A binder that docks against an exposed β-strand has to satisfy backbone hydrogen bonds, cover the nonpolar side chains beside them and accommodate the charges around the rim, all in one pose. The site considered here, on a hydrogenase maturation protease from Bacillaceae, combines such a strand with loops and helices that carry both acidic and basic groups. Nothing has been tested at the bench: the structures, and all effects on binding, are a model's predictions.

Target sequence: MLVMGIGNVLMQDDGIGVYLTQELMAENTDGQIRFEIGETDVDYCLAQVEENEFLIIIDAVQCRGEKGSLYVFELTELGRMEKGIAAHNYHLFHALSKKQGILIGIEPYEIGFHFGLSAELNGRFPFIKEKVSELIHNIAAAKCK

Starting binder, 63 residues: MKIYFIEDKNSSIFHIEDEDGKVVAIIFLEKKPEEEALKLAEEPLKVLGKPDAVLLPVSEYPN

Predicted structure:
Amino acid sequence: MLVMGIGNVLMQDDGIGVYLTQELMAENTDGQIRFEIGETDVDYCLAQVEENEFLIIIDAVQCRGEKGSLYVFELTELGRMEKGIAAHNYHLFHALSKKQGILIGIEPYEIGFHFGLSAELNGRFPFIKEKVSELIHNIAAAKCK
Amino acid sequence: MKIYFIEDKNSSIFHIEDEDGKVVAIIFLEKKPEEEALKLAEEPLKVLGKPDAVLLPVSEYPN
Repeated sequence: MLVMGIGNVLMQDDGIGVYLTQELMAENTDGQIRFEIGETDVDYCLAQVEENEFLIIIDAVQCRGEKGSLYVFELTELGRMEKGIAAHNYHLFHALSKKQGILIGIEPYEIGFHFGLSAELNGRFPFIKEKVSELIHNIAAAKCK
Repeated sequence: MKIYFIEDKNSSIFHIEDEDGKVVAIIFLEKKPEEEALKLAEEPLKVLGKPDAVLLPVSEYPN
């Protein structure tokens, strides 16, 4: 199982996938879970996914919902979603929609050219991290071996 | 397509199931009454391509 963090840390809340994945990777003790920081590099992201490997993508998504909301949906559903929901790189999401896995999306509070999360999303970070960690480990346990 | 409303300590949660009972999407919101949570989920449900999902009572959710 591969957990991949996607986003741009120079664009406020667009970096949430990178920050979450970095902390989850540093704390991980389960050898069945691999972590990669893909940022927005399409070729790097695709090269890291092994054949038939279950993929968990963590990224910012704009679903016009409550800011700070968390969404979980299958990667194959990305083709049914409205265009422009990702803050960046539509081509990366199109390529990933062919993989088996899920997207864990976080609704941003603010996306602008500034290093680091918005104050609002930073305040929710421990809560979001707890929920994302629970989701990842529950999936890993279900796929045991 | 069916939606179940679930709560935990800090969250209002929607599970979206297909006709086979498989969970195909989940939405987590800050904890609030079901009616308010459903209003806030309407746009995300459209974005996820699930505008016709039917809300069911928690008592019908198998877990």

The binder's third strand pairs with the target's strand, I26 with target V72 and F28 with target L70. The binder's first helix lies across target C63, R64, G65 and Y71. Each mutant is compared with the baseline, the best design up to that point, and every edit is in the binder.

The first mutant is A25M/E30D. Strand residue A25 rests on target F73, while loop residue E30 forms a salt bridge with target R124 and hydrogen-bonds through the backbone to target E66, despite their like charges. The pair is predicted to be beneficial and becomes the baseline. M25 still meets F73, and D30 keeps both polar interactions but no longer lies against E66. Methionine may cover the ring better, or the shorter acid may crowd E66 less; the effects cannot be separated.

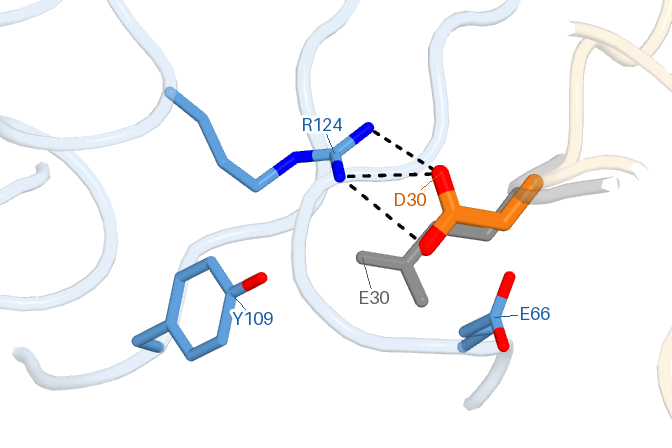
E30D with target E66, Y109 and R124; in the close-ups, the old side chain is gray, the new one orange and target residues blue. Throughout, dashed lines are the polar contacts of just the one model drawn; some don't hold up in repeat predictions, and the text doesn't count them.

V23I/P33S alters a strand residue that only grazes target E74 and a loop proline with no lasting contact. The predicted effect is neutral, so the baseline stands. I23 remains marginal and S33 stays clear of the target, which suggests that neither position contributes much directly.

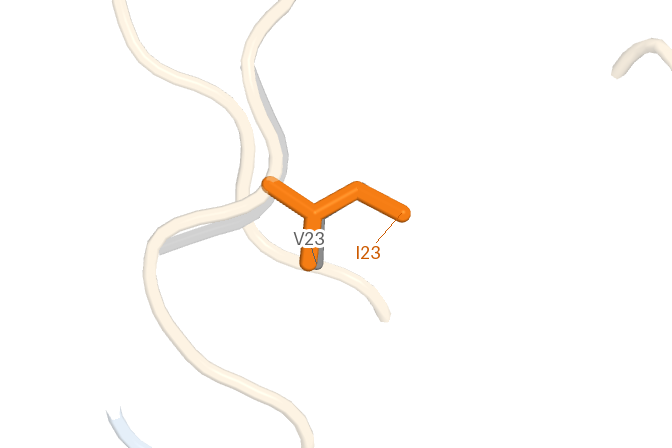
V23I, with no target residue near enough to draw.

In N10D/V24S, the old asparagine lies against target F127, and the old valine touches target E77 and makes a backbone hydrogen bond with target E74. This combination is predicted to be neutral and is set aside. D10 and S24 keep the contacts with F127 and E77, but the backbone bond is lost. Binder L48 gains contact with target C63 and M81 as V47 leaves F73 and M81, so gains and losses may cancel.

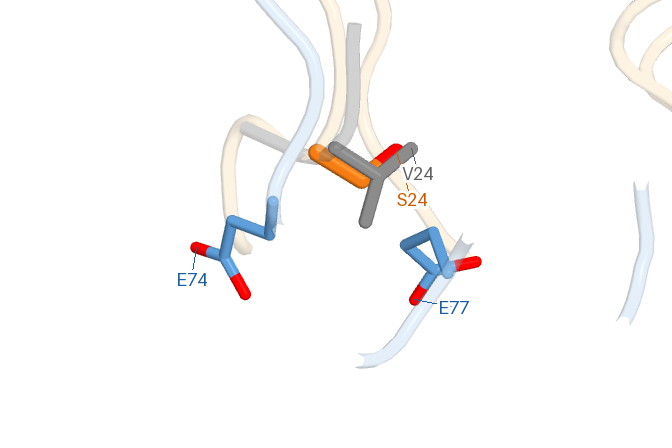
V24S with target E74 and E77.

I3M/P51D changes a residue in the first strand and one in a loop, neither in regular contact with the target. Together they are predicted to be beneficial, and both are carried forward. The new side chains also stay off the target. Elsewhere, binder K22 forms a salt bridge with target E74 and P44 settles against target R64, while V24 loses its contacts with E74 and E77. An indirect effect through the binder's fold is plausible, but the contacts do not explain the gain.

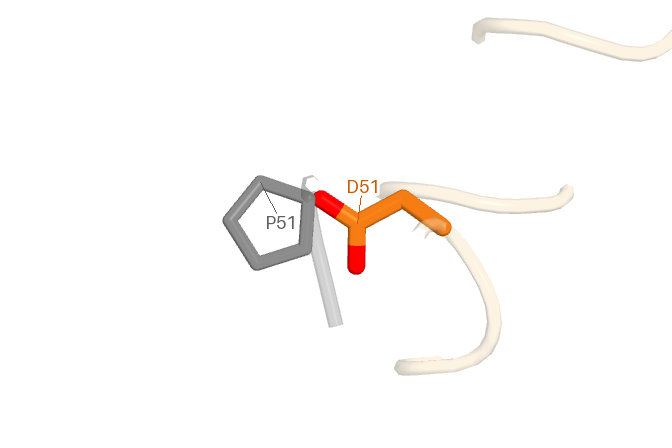
P51D, with no target residue within drawing range.

M25I puts a β-branched side chain in place of the methionine that rests on target F73. The edit is predicted to be deleterious and is dropped. I25 merely brushes target V72 and F73. Isoleucine normally suits a strand, but its bulk near the backbone may fit this spot less well than a flexible methionine does.

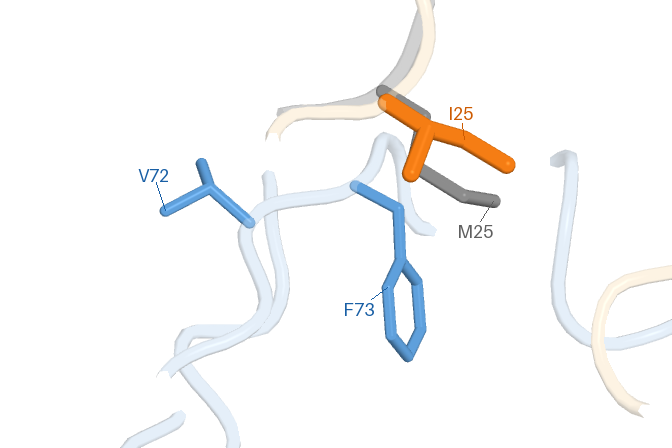
M25I with target V72 and F73.

E43N replaces the helix glutamate that lies along target R64 and forms a salt bridge with it. This is predicted to be strongly deleterious, and E43 stays. The mutant cannot be placed on the target with confidence, so no new contacts can be assigned. Asparagine is shorter, uncharged and less suited to a helix, and probably cannot hold the arginine as glutamate does.

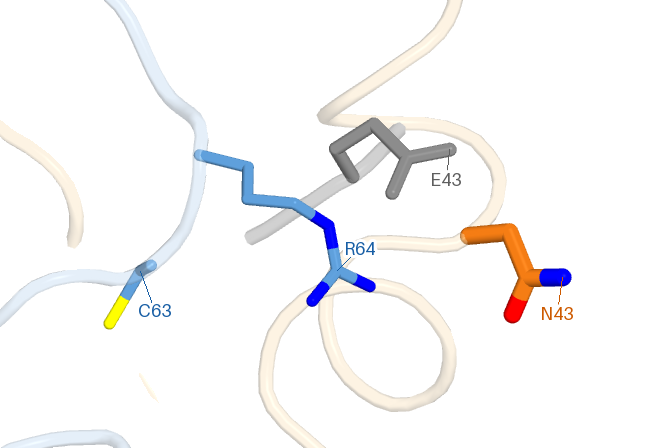
E43N, overlaid on the baseline pose, with target C63 and R64.

I27F exchanges the strand isoleucine that contacts target Y71 for an aromatic residue. The prediction is that it is deleterious, and the baseline is unchanged. F27 still meets Y71, so the contacts alone do not account for the decline. The larger ring may simply fit less comfortably between the two proteins.

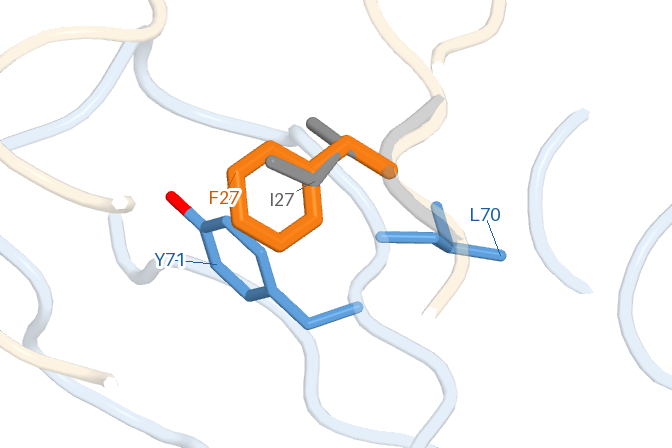
I27F with target L70 and Y71.

V47R/G49Y acts at the end of the helix. V47 sits against target C63 and I85 and makes a backbone hydrogen bond with target E82; G49, in the following loop, has no persistent contact. The mutant is predicted to be strongly deleterious and is discarded. R47 gains a salt bridge with E82 but loses the backbone bond and brings positive charge near target R64, whose bridge with binder E43 disappears. Y49 hydrogen-bonds to target E77 and touches R80. These additions apparently fail to repay what is disturbed, though either edit could be responsible.

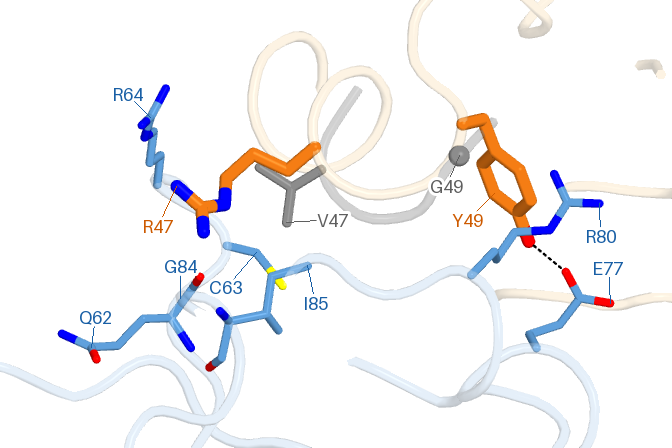
V47R/G49Y with target Q62, C63, R64, E77, R80, G84 and I85.

E43F/P44I replaces both the partner of target R64 and the proline nestled among target C63, R64, G65 and Y71. The predicted result is strongly deleterious, so neither edit is kept. The binder adopts a different pose, with F43 against target N138 and I139, and I44 against target V72. Removing the charge and the compact ring together probably costs the helix its original seat.

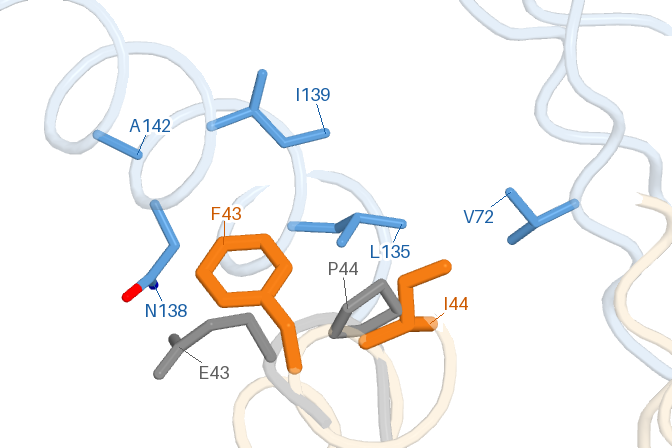
E43F/P44I, with the old binder overlaid on the new pose, and target V72, L135, N138, I139 and A142.

D8T/G49E changes the aspartate that bridges to target K131, along with the glycine that has no steady partner. It is predicted to be strongly deleterious and goes no further. Neither new residue holds a contact, and binder N10 and D30 lose their contacts with target F127 and E66, respectively. The missing salt bridge is one likely cause, but replacing the glycine could matter as much.

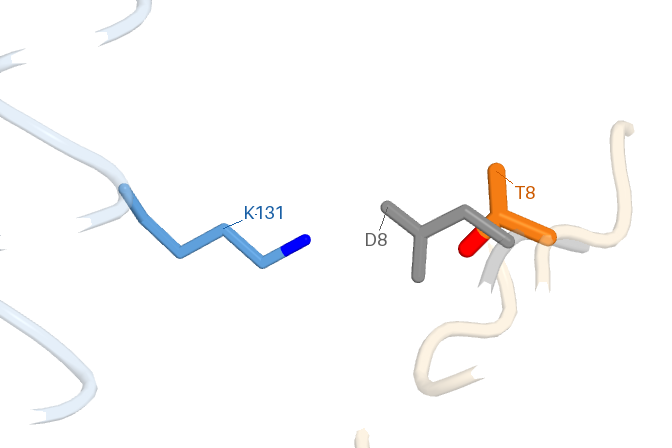
D8T with target K131.

V24F/V47L enlarges two valines. V24 skims the target from V72 to E74 and at E77, while V47 contacts target C63 and I85 and bonds to the E82 backbone. The pair is predicted to be strongly deleterious, leaving the baseline in place. F24 reaches E77; L47 adds contact with target R64 but lacks the backbone bond. Both larger replacements of V47 lose that bond, hinting at limited room, although neither is tested alone.

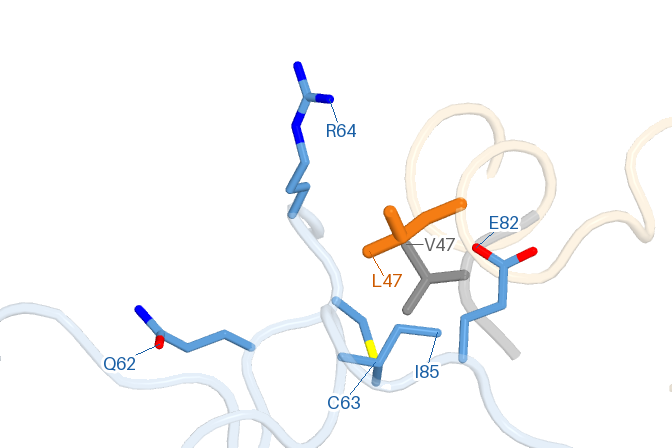
V47L with target Q62, C63, R64, E82 and I85.

V24T gives that same lightly contacting strand position a hydroxyl in place of a methyl. The edit is predicted to be beneficial and joins the baseline. T24 itself only brushes target V72 and F73, but its surroundings rearrange. Binder K22 moves its salt bridge from target E74 to E77, M25 leaves target F73, and I26 loses its backbone bond to target V72. The strand appears to slip by one residue, with M25 now pairing with V72 and I27 with L70. The gain may come from this new register rather than any direct contact by threonine.

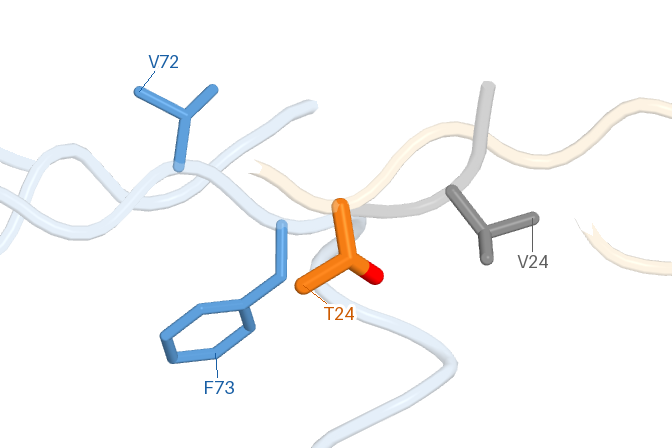
V24T with target V72 and F73.

G49Q adds a side chain to the glycine, which now lies just within reach of target R80. A strongly deleterious effect is predicted, and the glycine is retained. No reliable pose emerges for this mutant. Glycine just after a helix often adopts backbone angles that other residues tolerate poorly, which could also contribute to the outcomes with Y49 and E49.

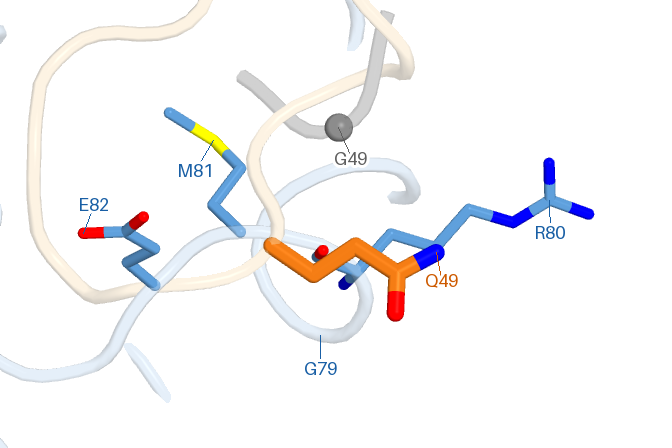
G49Q, overlaid on the baseline pose, with target G79, R80, M81 and E82.

F28H substitutes a smaller, more polar ring for the phenylalanine, which in this baseline lies against target E66. It is predicted to be strongly deleterious and is not adopted. H28 contacts target L70 and pairs with its backbone, I26 pairs with target V72 again, and K22 returns to target E74. The earlier register is thus restored, and the loss may reflect both that reversal and the reduced nonpolar surface.

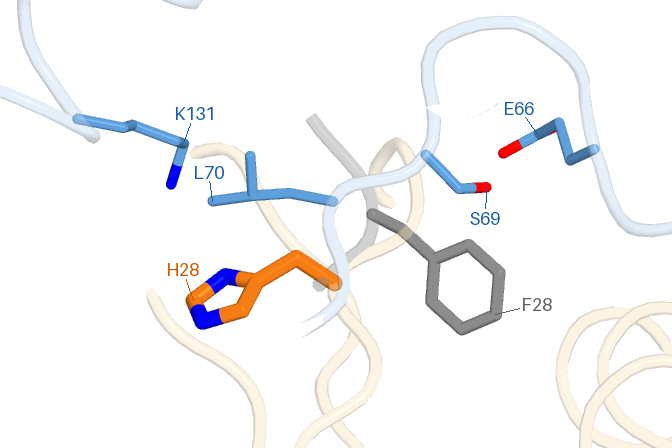
F28H with target E66, S69, L70 and K131.

P44L replaces the proline seated among target C63, R64, G65 and Y71. This edit is predicted to be strongly deleterious, so P44 remains. The binder's placement becomes too uncertain to describe. As with the mutant containing I44, a bulkier side chain may not fit the recess, or the helix may depend on the shape that proline imposes.

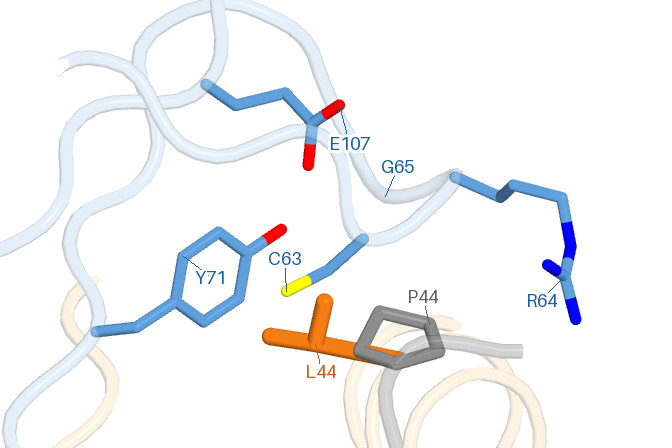
P44L, overlaid on the baseline pose, with target C63, R64, G65, Y71 and E107.

L40M changes a helix leucine that makes only glancing contact with target G65 and E66. Conservative as it looks, it is predicted to be strongly deleterious and is left out. M40 lies against E66, while the strand reverts to its earlier pairing and K22 trades target E77 for E74. Leucine may help support the shifted arrangement, though the contacts do not establish why the penalty is so large.

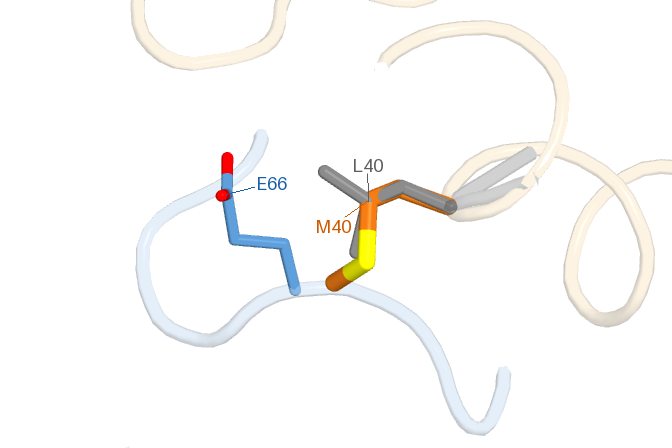
L40M with target E66.

The best design carries I3M, V24T, A25M, E30D and P51D. Its predicted binding is much better than that of the starting binder, and its interface is modelled with confidence.

Final binder: MKMYFIEDKNSSIFHIEDEDGKVTMIIFLDKKPEEEALKLAEEPLKVLGKDDAVLLPVSEYPN

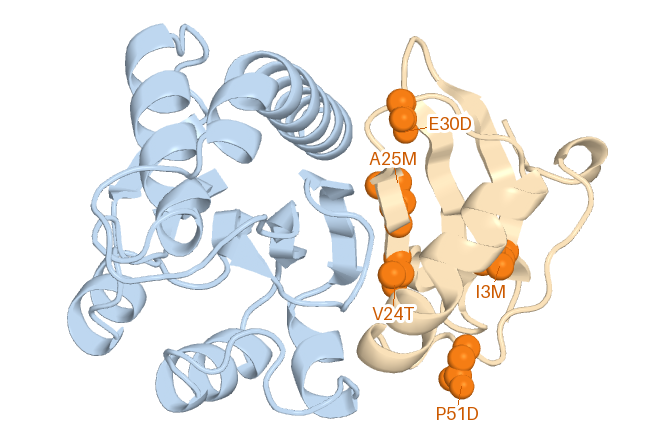
The final complex, with the target pale blue, the binder pale orange and side chains that differ from the start as orange spheres.

For this target, the predictions favor a binder strand that pairs with the exposed backbone and covers the adjoining nonpolar surface. In the best design, M25 pairs with target V72 and I27 with target L70, I26 meets target Y71, and L29 reaches target L70, F127 and I128. Threonine is preferred over valine at 24 and phenylalanine over histidine at 28. Before the register shifts, methionine is preferred over isoleucine at 25, and isoleucine over phenylalanine at 27.

On the helix, the predictions favor leucine at 40, a glutamate at 43 for target R64, a compact proline at 44 and glycine at 49 just beyond its end. V47 and L48 supply nonpolar cover around target C63. Complementary charges line the rim, with D8 facing target K131, K22 and K50 facing target E77, and K32 facing target E66. The changes to avoid are removing the charge at 43, adding bulk at 44 or 49 and, less certainly, enlarging 47 or neutralizing 8, even when the replacement appears to offer additional contacts.